Side-chain replacements in a minibinder against a sigma-70 factor

The target was a DNA-directed RNA polymerase sigma-70 factor from Bacteroidota, possibly a single domain of it. Sigma factors guide bacterial RNA polymerase to promoters.

Target sequence: MSTFEEILAGCLKQDNKSKEMIYKSFYGYLIAVILRYVRERADAEELVNDSFIKIFKNIHTFRHPQDPEQLQNAFRAWSSRISSRTAIDFLRSKKVYLNIDDISEDQHRATSESAIAQLNAQDILKLLNALPDTHRIIFNMYEIEGFSHDEIAKTLDIPVSSSRVYLTRAKNKLRELYSIPTN

Starting design, a 73-residue minibinder: MEEIEEELDELYKLGLKLPGEPEAAAFFSIFGVIAVDEEYGDKDPEKNEEGYKIYREKLKELRKVMDERERAQ

This is the structural model for those sequences.
């Protein structure tokens, strides 16, 4: 059984078996990342494959952490950012985030009840999907992926102040959609 | 401040039950932000900022634990 370090070394040498091992091991992780940005699963499946192409093309730029026990965690974070940017580029090509006034038709959703106590992965996606696309992108980038406001502003070609405003609006909208679970 | 920390601990434990790090991070980020803002928000900006510090530390820990769990598989 190959260690993760050995598998990455194989990818650097363009070994197809090593690439296949990474693809199979990280597909589920990366499609879940992309689904936080892109509503349609068919689009997300195409984007995860685009992400792997970029990952393998740019794997020589991945910087190994000082602590080798953090190698896999560092790779997950590095690949997640590539996948996030891939999803964002897709959304920008469709001009989705340019309409900041676009409000979901389900704005009248009642406050949360005990249903939150039975929350699963699909219910989490429904919450994110209820946000306008620009709000959802910026919430994901800042709160979940850890991008700075400067990085967000540069990625989306918007002022830093706008990134802060959209984040505040995203948080307010999430609060309006649901209350905190009692359990 | 003790009330928010207890609530964030409960959310943390619920997050650990989710299938993977992407789902757990999304859950904790959404409901952690809601919890802090509901408790403080603009009414108490200093406590709101402190609540966010606690939330962010717990988010980092949650992601680390989930990644380690998946690595062990």
């Amino acid at each position: 059984m190959s260690t993760f370090e050995e598998i990455l070394a194989g990818c650097l040498k363009q070994d197809n078996k090593s690439k296949e091992m990474i693809y199979k091991s990280f597909y589920g992780y990366l499609i879940a990342v992309i689904l936080r940005y892109v509503r349609e699963r068919a689009d997300a499946e195409e984007l995860v494959n685009d992400s792997f192409i970029k990952i393998f093309k740019n794997i020589h730029t991945f910087r190994h952490p000082q602590d080798p026990e953090q190698l896999q965690n560092a790779f997950r974070a590095w690949s997640s950012r590539i996948s996030s940017r891939t999803a964002i580029d897709f959304l920008r090509s469709k001009k989705v985030y340019l309409n900041i006034d676009d409000i979901s038709e389900d704005q009248h959703r009642a406050t949360s009840e005990s249903a939150i106590a039975q929350l699963n992965a699909q219910d989490i996606l429904k919450l994110l999907n209820a946000l306008p696309d620009t709000h959802r992108i910026i919430f994901n980038m800042y709160e979940i992926e850890g991008f700075s406001h400067d990085e967000i502003a540069k990625t989306l070609d918007i002022p830093v102040s706008s990134s802060r405003v959209y984040l505040t609006r995203a948080k307010n909208k999430l609060r309006e959609l649901y209350s905190i679970p009692t359990n | 401040m003790e009330e928010i920390e207890e609530e964030l601990d409960e959310l943390y434990k619920l997050g650990l039950k989710l299938p993977g790090e992407p789902e757990a991070a999304a859950f904790f980020s959404i409901f952690g932000v809601i919890a802090v803002d509901e408790e403080y928000g603009d009414k108490d900006p200093e406590k709101n900022e402190e609540g966010y510090k606690i939330y962010r530390e717990k988010l980092k820990e949650l992601r680390k634990v989930m990644d380690e769990r998946e690595r062990a598989q």

The site was largely helical. It included hydrophobic target residues such as I124, L127, F139, I144 and L174, charged ones such as R36, R76, E143, K171 and R175, and loop residues such as I116 and Y178. The binder met it mainly with helices 2 and 3.

All structures and binding outcomes here were computed, and none should be taken as an experimental finding. Each trial made replacements in the incumbent, the best design up to that point, and was compared with it.

Trial 1. A26G altered a helix 2 alanine that only grazed target R36, I124 and I144, while Y52H altered a helix 3 tyrosine hydrogen-bonded to target K171. Predicted affinity after these replacements stood below the incumbent's. The variant could not be placed with confidence. Glycine tends to loosen helices and histidine has less reach than tyrosine, so either could have been responsible.

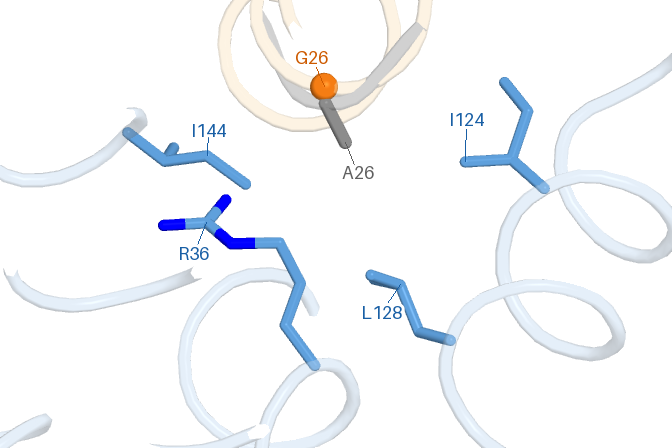
A26G near target R36, I124, L128 and I144, overlaid on the earlier pose, with the old side chain gray, the new orange and target residues blue. Dashes in these pictures mark polar contacts in a single prediction; only those that persist from model to model count as bonds in the text.

Trial 2. L14I in helix 1 and E39L in helix 2 replaced residues that had no consistent contact with the target. When assessed, the binder was predicted to outperform the incumbent by a wide margin, and both replacements were kept. Binder I14 now packed against target I116 and A117, while L39 made no lasting contact. The branched isoleucine may have fitted that nonpolar patch better, although its contribution was not separated from that of L39.

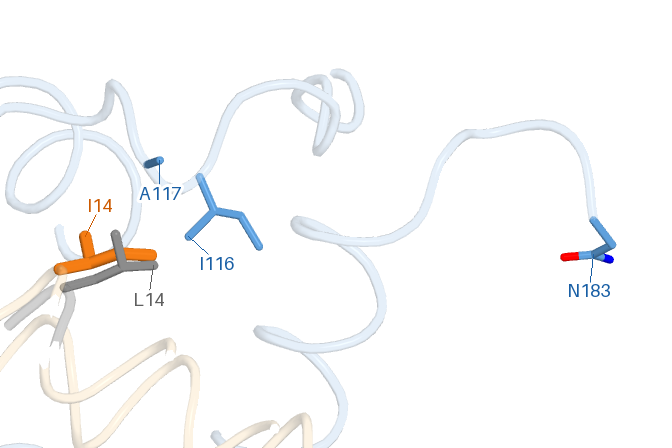
L14I beside target I116, A117 and N183.

Trial 3. P22N and F31H both fell in helix 2. The proline had rested on target Y29, A32 and V33, with a backbone hydrogen bond to R36, and the phenylalanine on target I116, L119, L127 and Y178. The modelled effect on binding was strongly unfavorable. Binder N22 hydrogen-bonded to target R36 and the A32 backbone, and H31 to target Y178, but much of the nonpolar packing disappeared, including that of binder L18. The new hydrogen bonds probably could not repay that loss.

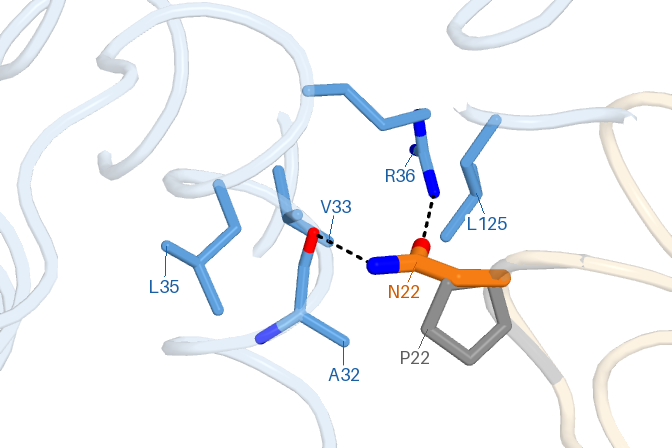
P22N with target A32, V33, L35, R36 and L125, the old binder overlaid on the new pose.

Trial 4. E10R reversed a charge in helix 1 that had no stable target partner, and R71V shortened a helix 3 residue lying against target Q72. Affinity was predicted to stand above the incumbent's, so the pair was carried forward. Binder V71 still touched target Q72, R10 found no steady partner, and binder E70 gained packing against target R76. Removing an arginine near R76 may have eased repulsion, but neither replacement was tested alone.

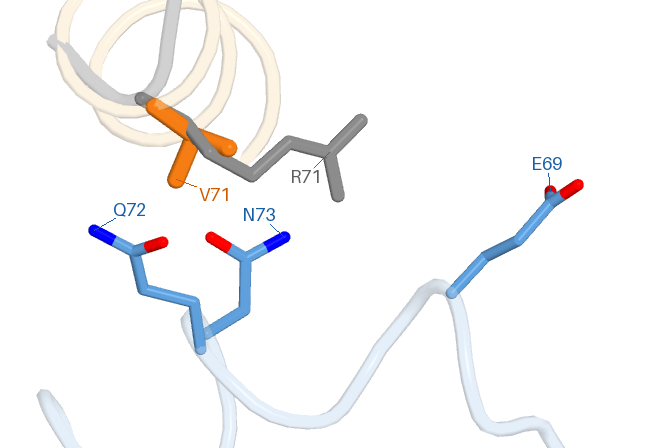
R71V near target E69, Q72 and N73.

Trial 5. P22F enlarged the proline seated on target Y29, A32 and V33, and E23Q neutralized the neighboring glutamate, which touched target A121. On assessment, the modelled binder badly underperformed the incumbent. No reliable pose emerged. Phenylalanine is nonpolar, but it may have been a poor substitute for proline's compact, rigid ring; the glutamine's part remained unknown.

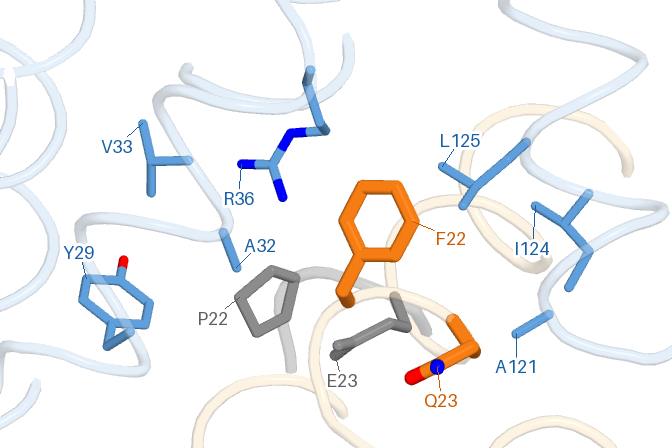
P22F and E23Q among target Y29, A32, V33, R36, A121, I124 and L125.

Trial 6. V33Q and E38P changed helix 2, where the valine had packed against target E143 and K171 and the glutamate had formed a salt bridge with target R175. For predicted binding, the pair was highly unfavorable. The binder's position became uncertain. Proline cannot form that salt bridge and usually distorts a helix, while glutamine may have been too long for the valine's space.

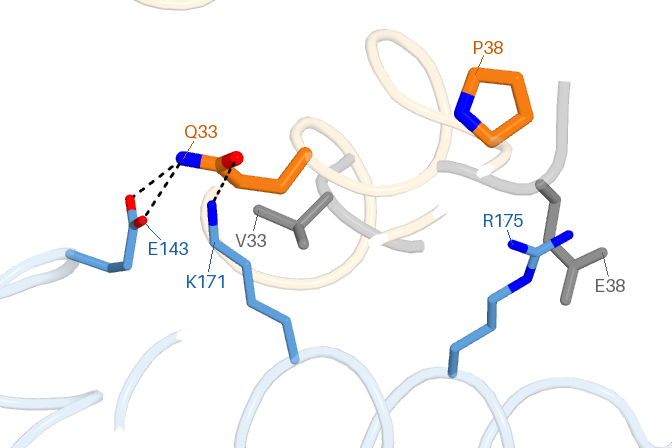
V33Q and E38P with target E143, K171 and R175.

Trial 7. P22E, made alone, put a charge where the proline had met target Y29, A32, V33 and R36. Computed affinity stood far below the incumbent's. Binder E22 touched target L125 instead, and binder Y55 lost its hydrogen bond to target E143. Salt bridges appeared from binder E21 to target R36 and from binder D37 to target K171, but did not compensate. Proline's close fit, its rigidity, or both seemed to matter.

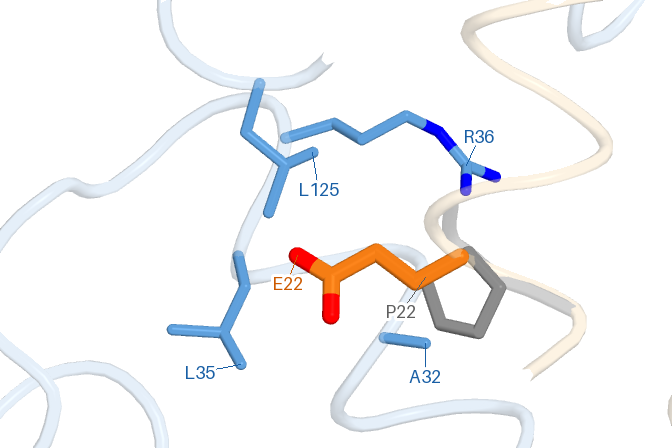
P22E with target A32, L35, R36 and L125, the old binder overlaid on the new pose.

Trial 8. F27D replaced a helix 2 ring lying on target I116 and I124, and V33M lengthened the valine next to target E143 and K171. This binder was predicted to perform much worse than the incumbent. It had no dependable pose. Burying aspartate against isoleucines is generally costly and could explain the result by itself, so little could be concluded about methionine.

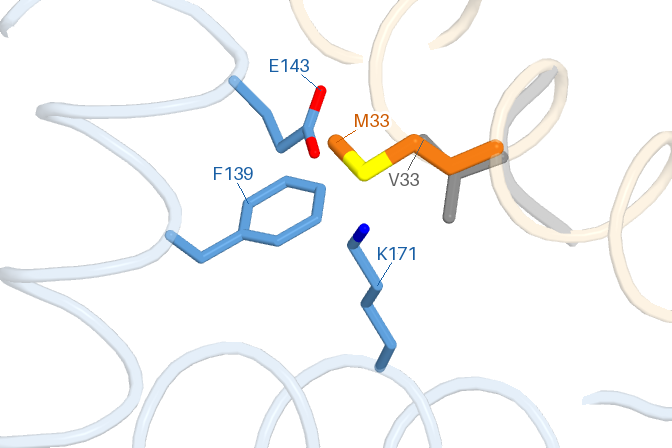
V33M near target F139, E143 and K171, overlaid on the earlier pose.

Trial 9. E23A trimmed the glutamate touching target A121, and V33E introduced an acid where valine had contacted target E143 and K171. The predicted effect was very unfavorable. No convincing complex was obtained. Binder E33 might have paired with target K171, but it also risked repulsion from target E143. Like glutamine and methionine, it was longer than valine, which suggested limited room, though each came with another replacement.

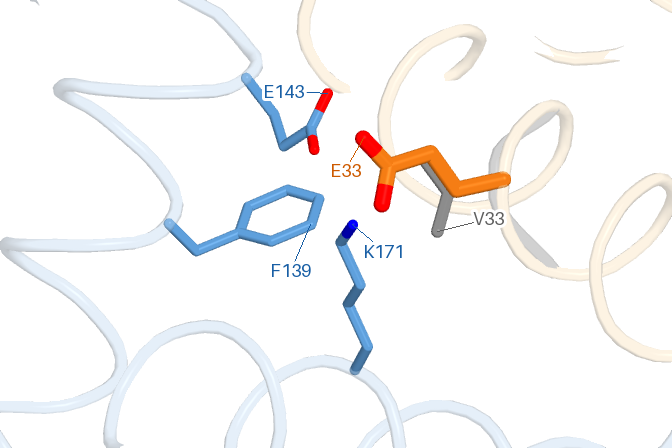
V33E near target F139, E143 and K171, overlaid on the earlier pose.

Trial 10. Y52F removed only the hydroxyl from the tyrosine that hydrogen-bonded to target K171. Expected affinity fell far below that of the incumbent. Binder F52 scarcely reached the lysine, and the salt bridge between binder E38 and target R175 was also lost. Because this replacement came alone, it gave good reason to think that the hydroxyl helped hold the binder in place.

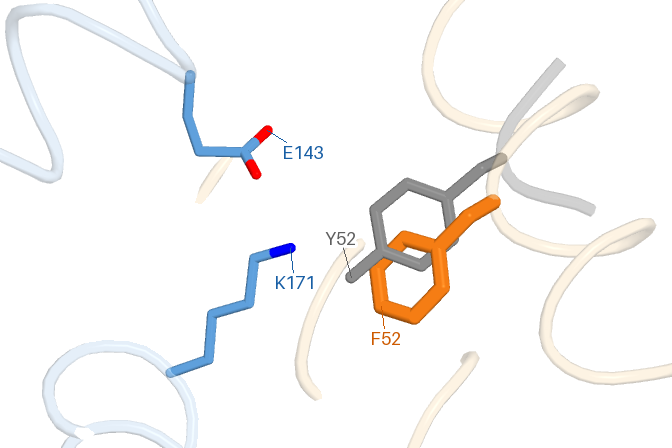
Y52F beside target E143 and K171.

Trial 11. P22L and Y52L put leucine in place of both the proline on target Y29, A32 and V33 and the tyrosine bonded to target K171. The assessment predicted a binder greatly inferior to the incumbent. Its placement was unresolved. Leucine offered neither proline's backbone constraint nor tyrosine's hydroxyl, and the previous trial suggested that losing the hydroxyl could have been enough.

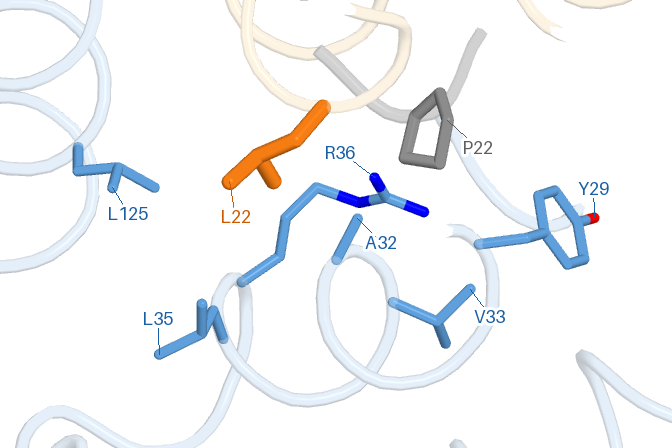
P22L among target Y29, A32, V33, L35, R36 and L125.

Trial 12. P22V exchanged the same proline for a residue of similar size, and R56K changed a helix 3 arginine that lightly brushed target Y142 and E143. Together they were markedly unfavorable for modelled binding. Binder V22 packed on target Y29, A32 and R36, without proline's contact with target V33 or its backbone hydrogen bond, while K56 just grazed target Y142. Matching proline's size may not have sufficed, although the lysine could share the blame.

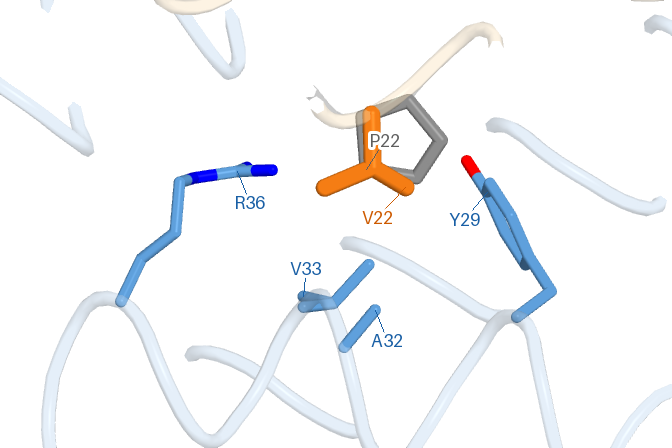
P22V with target Y29, A32, V33 and R36.

Trial 13. L11I changed a helix 1 leucine at the fringe of target I116, and E70W replaced a helix 3 glutamate that packed and formed a salt bridge with target R76. Predicted affinity stood about level with the incumbent's, and neither replacement was kept. Binder I11 remained peripheral, while W70 spread over target S25, F26, Q72 and R76. Broader packing may have roughly offset the lost salt bridge.

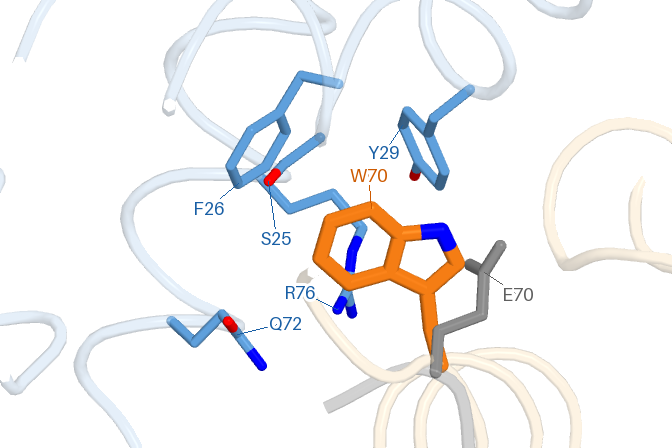
E70W among target S25, F26, Y29, Q72 and R76.

Trial 14. E7I, on its own, replaced a helix 1 glutamate with no regular target contact. The binder was predicted to outperform the incumbent and took its place. Binder I7 and A35 both now packed on target I180, and binder A26 and I30 gained packing on target R36 and L127, respectively. Covering the nonpolar I180 probably outweighed the losses: binder I14 left target A117, binder L18 left target N120, and binder P22 gave up its backbone hydrogen bond.

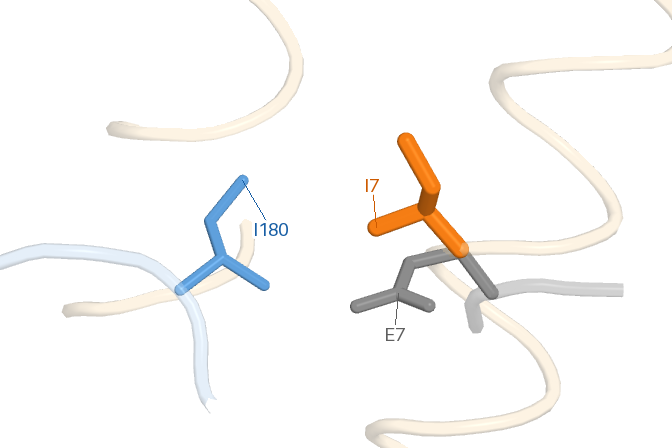
E7I beside target I180.

Trial 15. P22V, again replacing the proline on target Y29, A32 and V33, was paired with R63P in helix 3. The arginine had packed on target I144 and hydrogen-bonded to its backbone, despite lying near the like-charged target R36. The computed effect on binding was severely unfavorable. No trustworthy pose was found. Any relief of repulsion was probably outweighed by a disrupted helix, the missing hydrogen bond or the loss of binder P22.

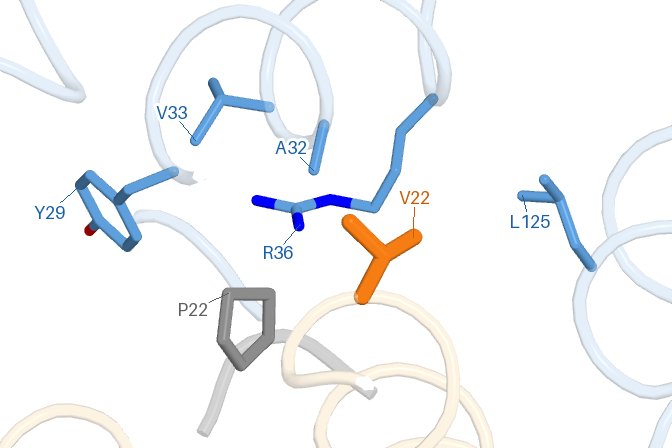
P22V among target Y29, A32, V33, R36 and L125.

Trial 16. F27L and D37S shrank helix 2 residues, the phenylalanine having packed on target I124 and P181 and the aspartate on target R175. Modelled affinity stood far below the incumbent's. Binder L27 touched target I116 and I124 but not P181, and S37 stayed against target R175. Binder R10 gained a salt bridge to target E113, yet binder A35 left target I180 and binder Y52 lost its bond to target K171. Either smaller side chain may have let the interface shift.

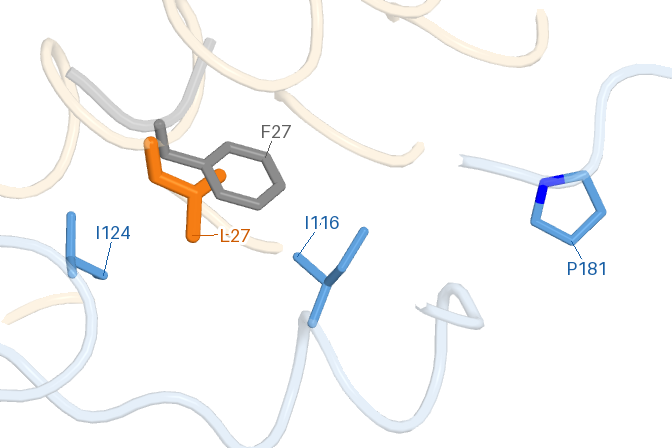
F27L with target I116, I124 and P181.

The best design overall came from trial 14 and carried E7I, E10R, L14I, E39L and R71V. It was predicted to bind far better than the starting design, with a confidently modelled interface.

Final sequence: MEEIEEILDRLYKIGLKLPGEPEAAAFFSIFGVIAVDELYGDKDPEKNEEGYKIYREKLKELRKVMDEREVAQ

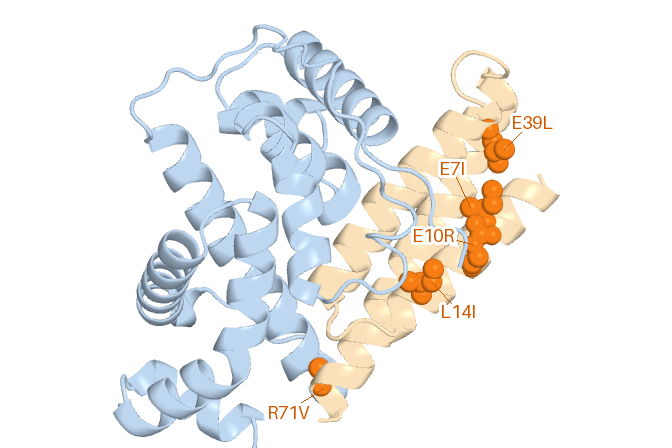
The final complex, with the target pale blue, the binder pale orange and side chains that differ from the start as orange spheres.

The predictions favored a nonpolar helix 2 face: binder F27 on target I124 and P181, I30 on target L127, L128, F139 and L174, F31 on target I116, L127 and Y178, and I34 on target L174 and I180. Binder I30 and I34 were never varied, so their roles rested on contacts alone. Proline was preferred at binder position 22, and compact valine apparently at 33. An isoleucine at binder position 7 extended the packing to target I180.

Around that face, the models favored tyrosine at binder position 52, with its hydroxyl on target K171. They also retained binder Y55 on target E143, R63 on the target I144 backbone, E38 on target R175, and D67 and E70 on target R76, although position 70 appeared to tolerate tryptophan. The predictions argued against replacing P22 or removing the Y52 hydroxyl. With less certainty, since these replacements came in pairs, they also disfavored smaller or polar residues at binder positions 27 and 31, longer ones at 33, and new glycines or prolines within the contacting helices.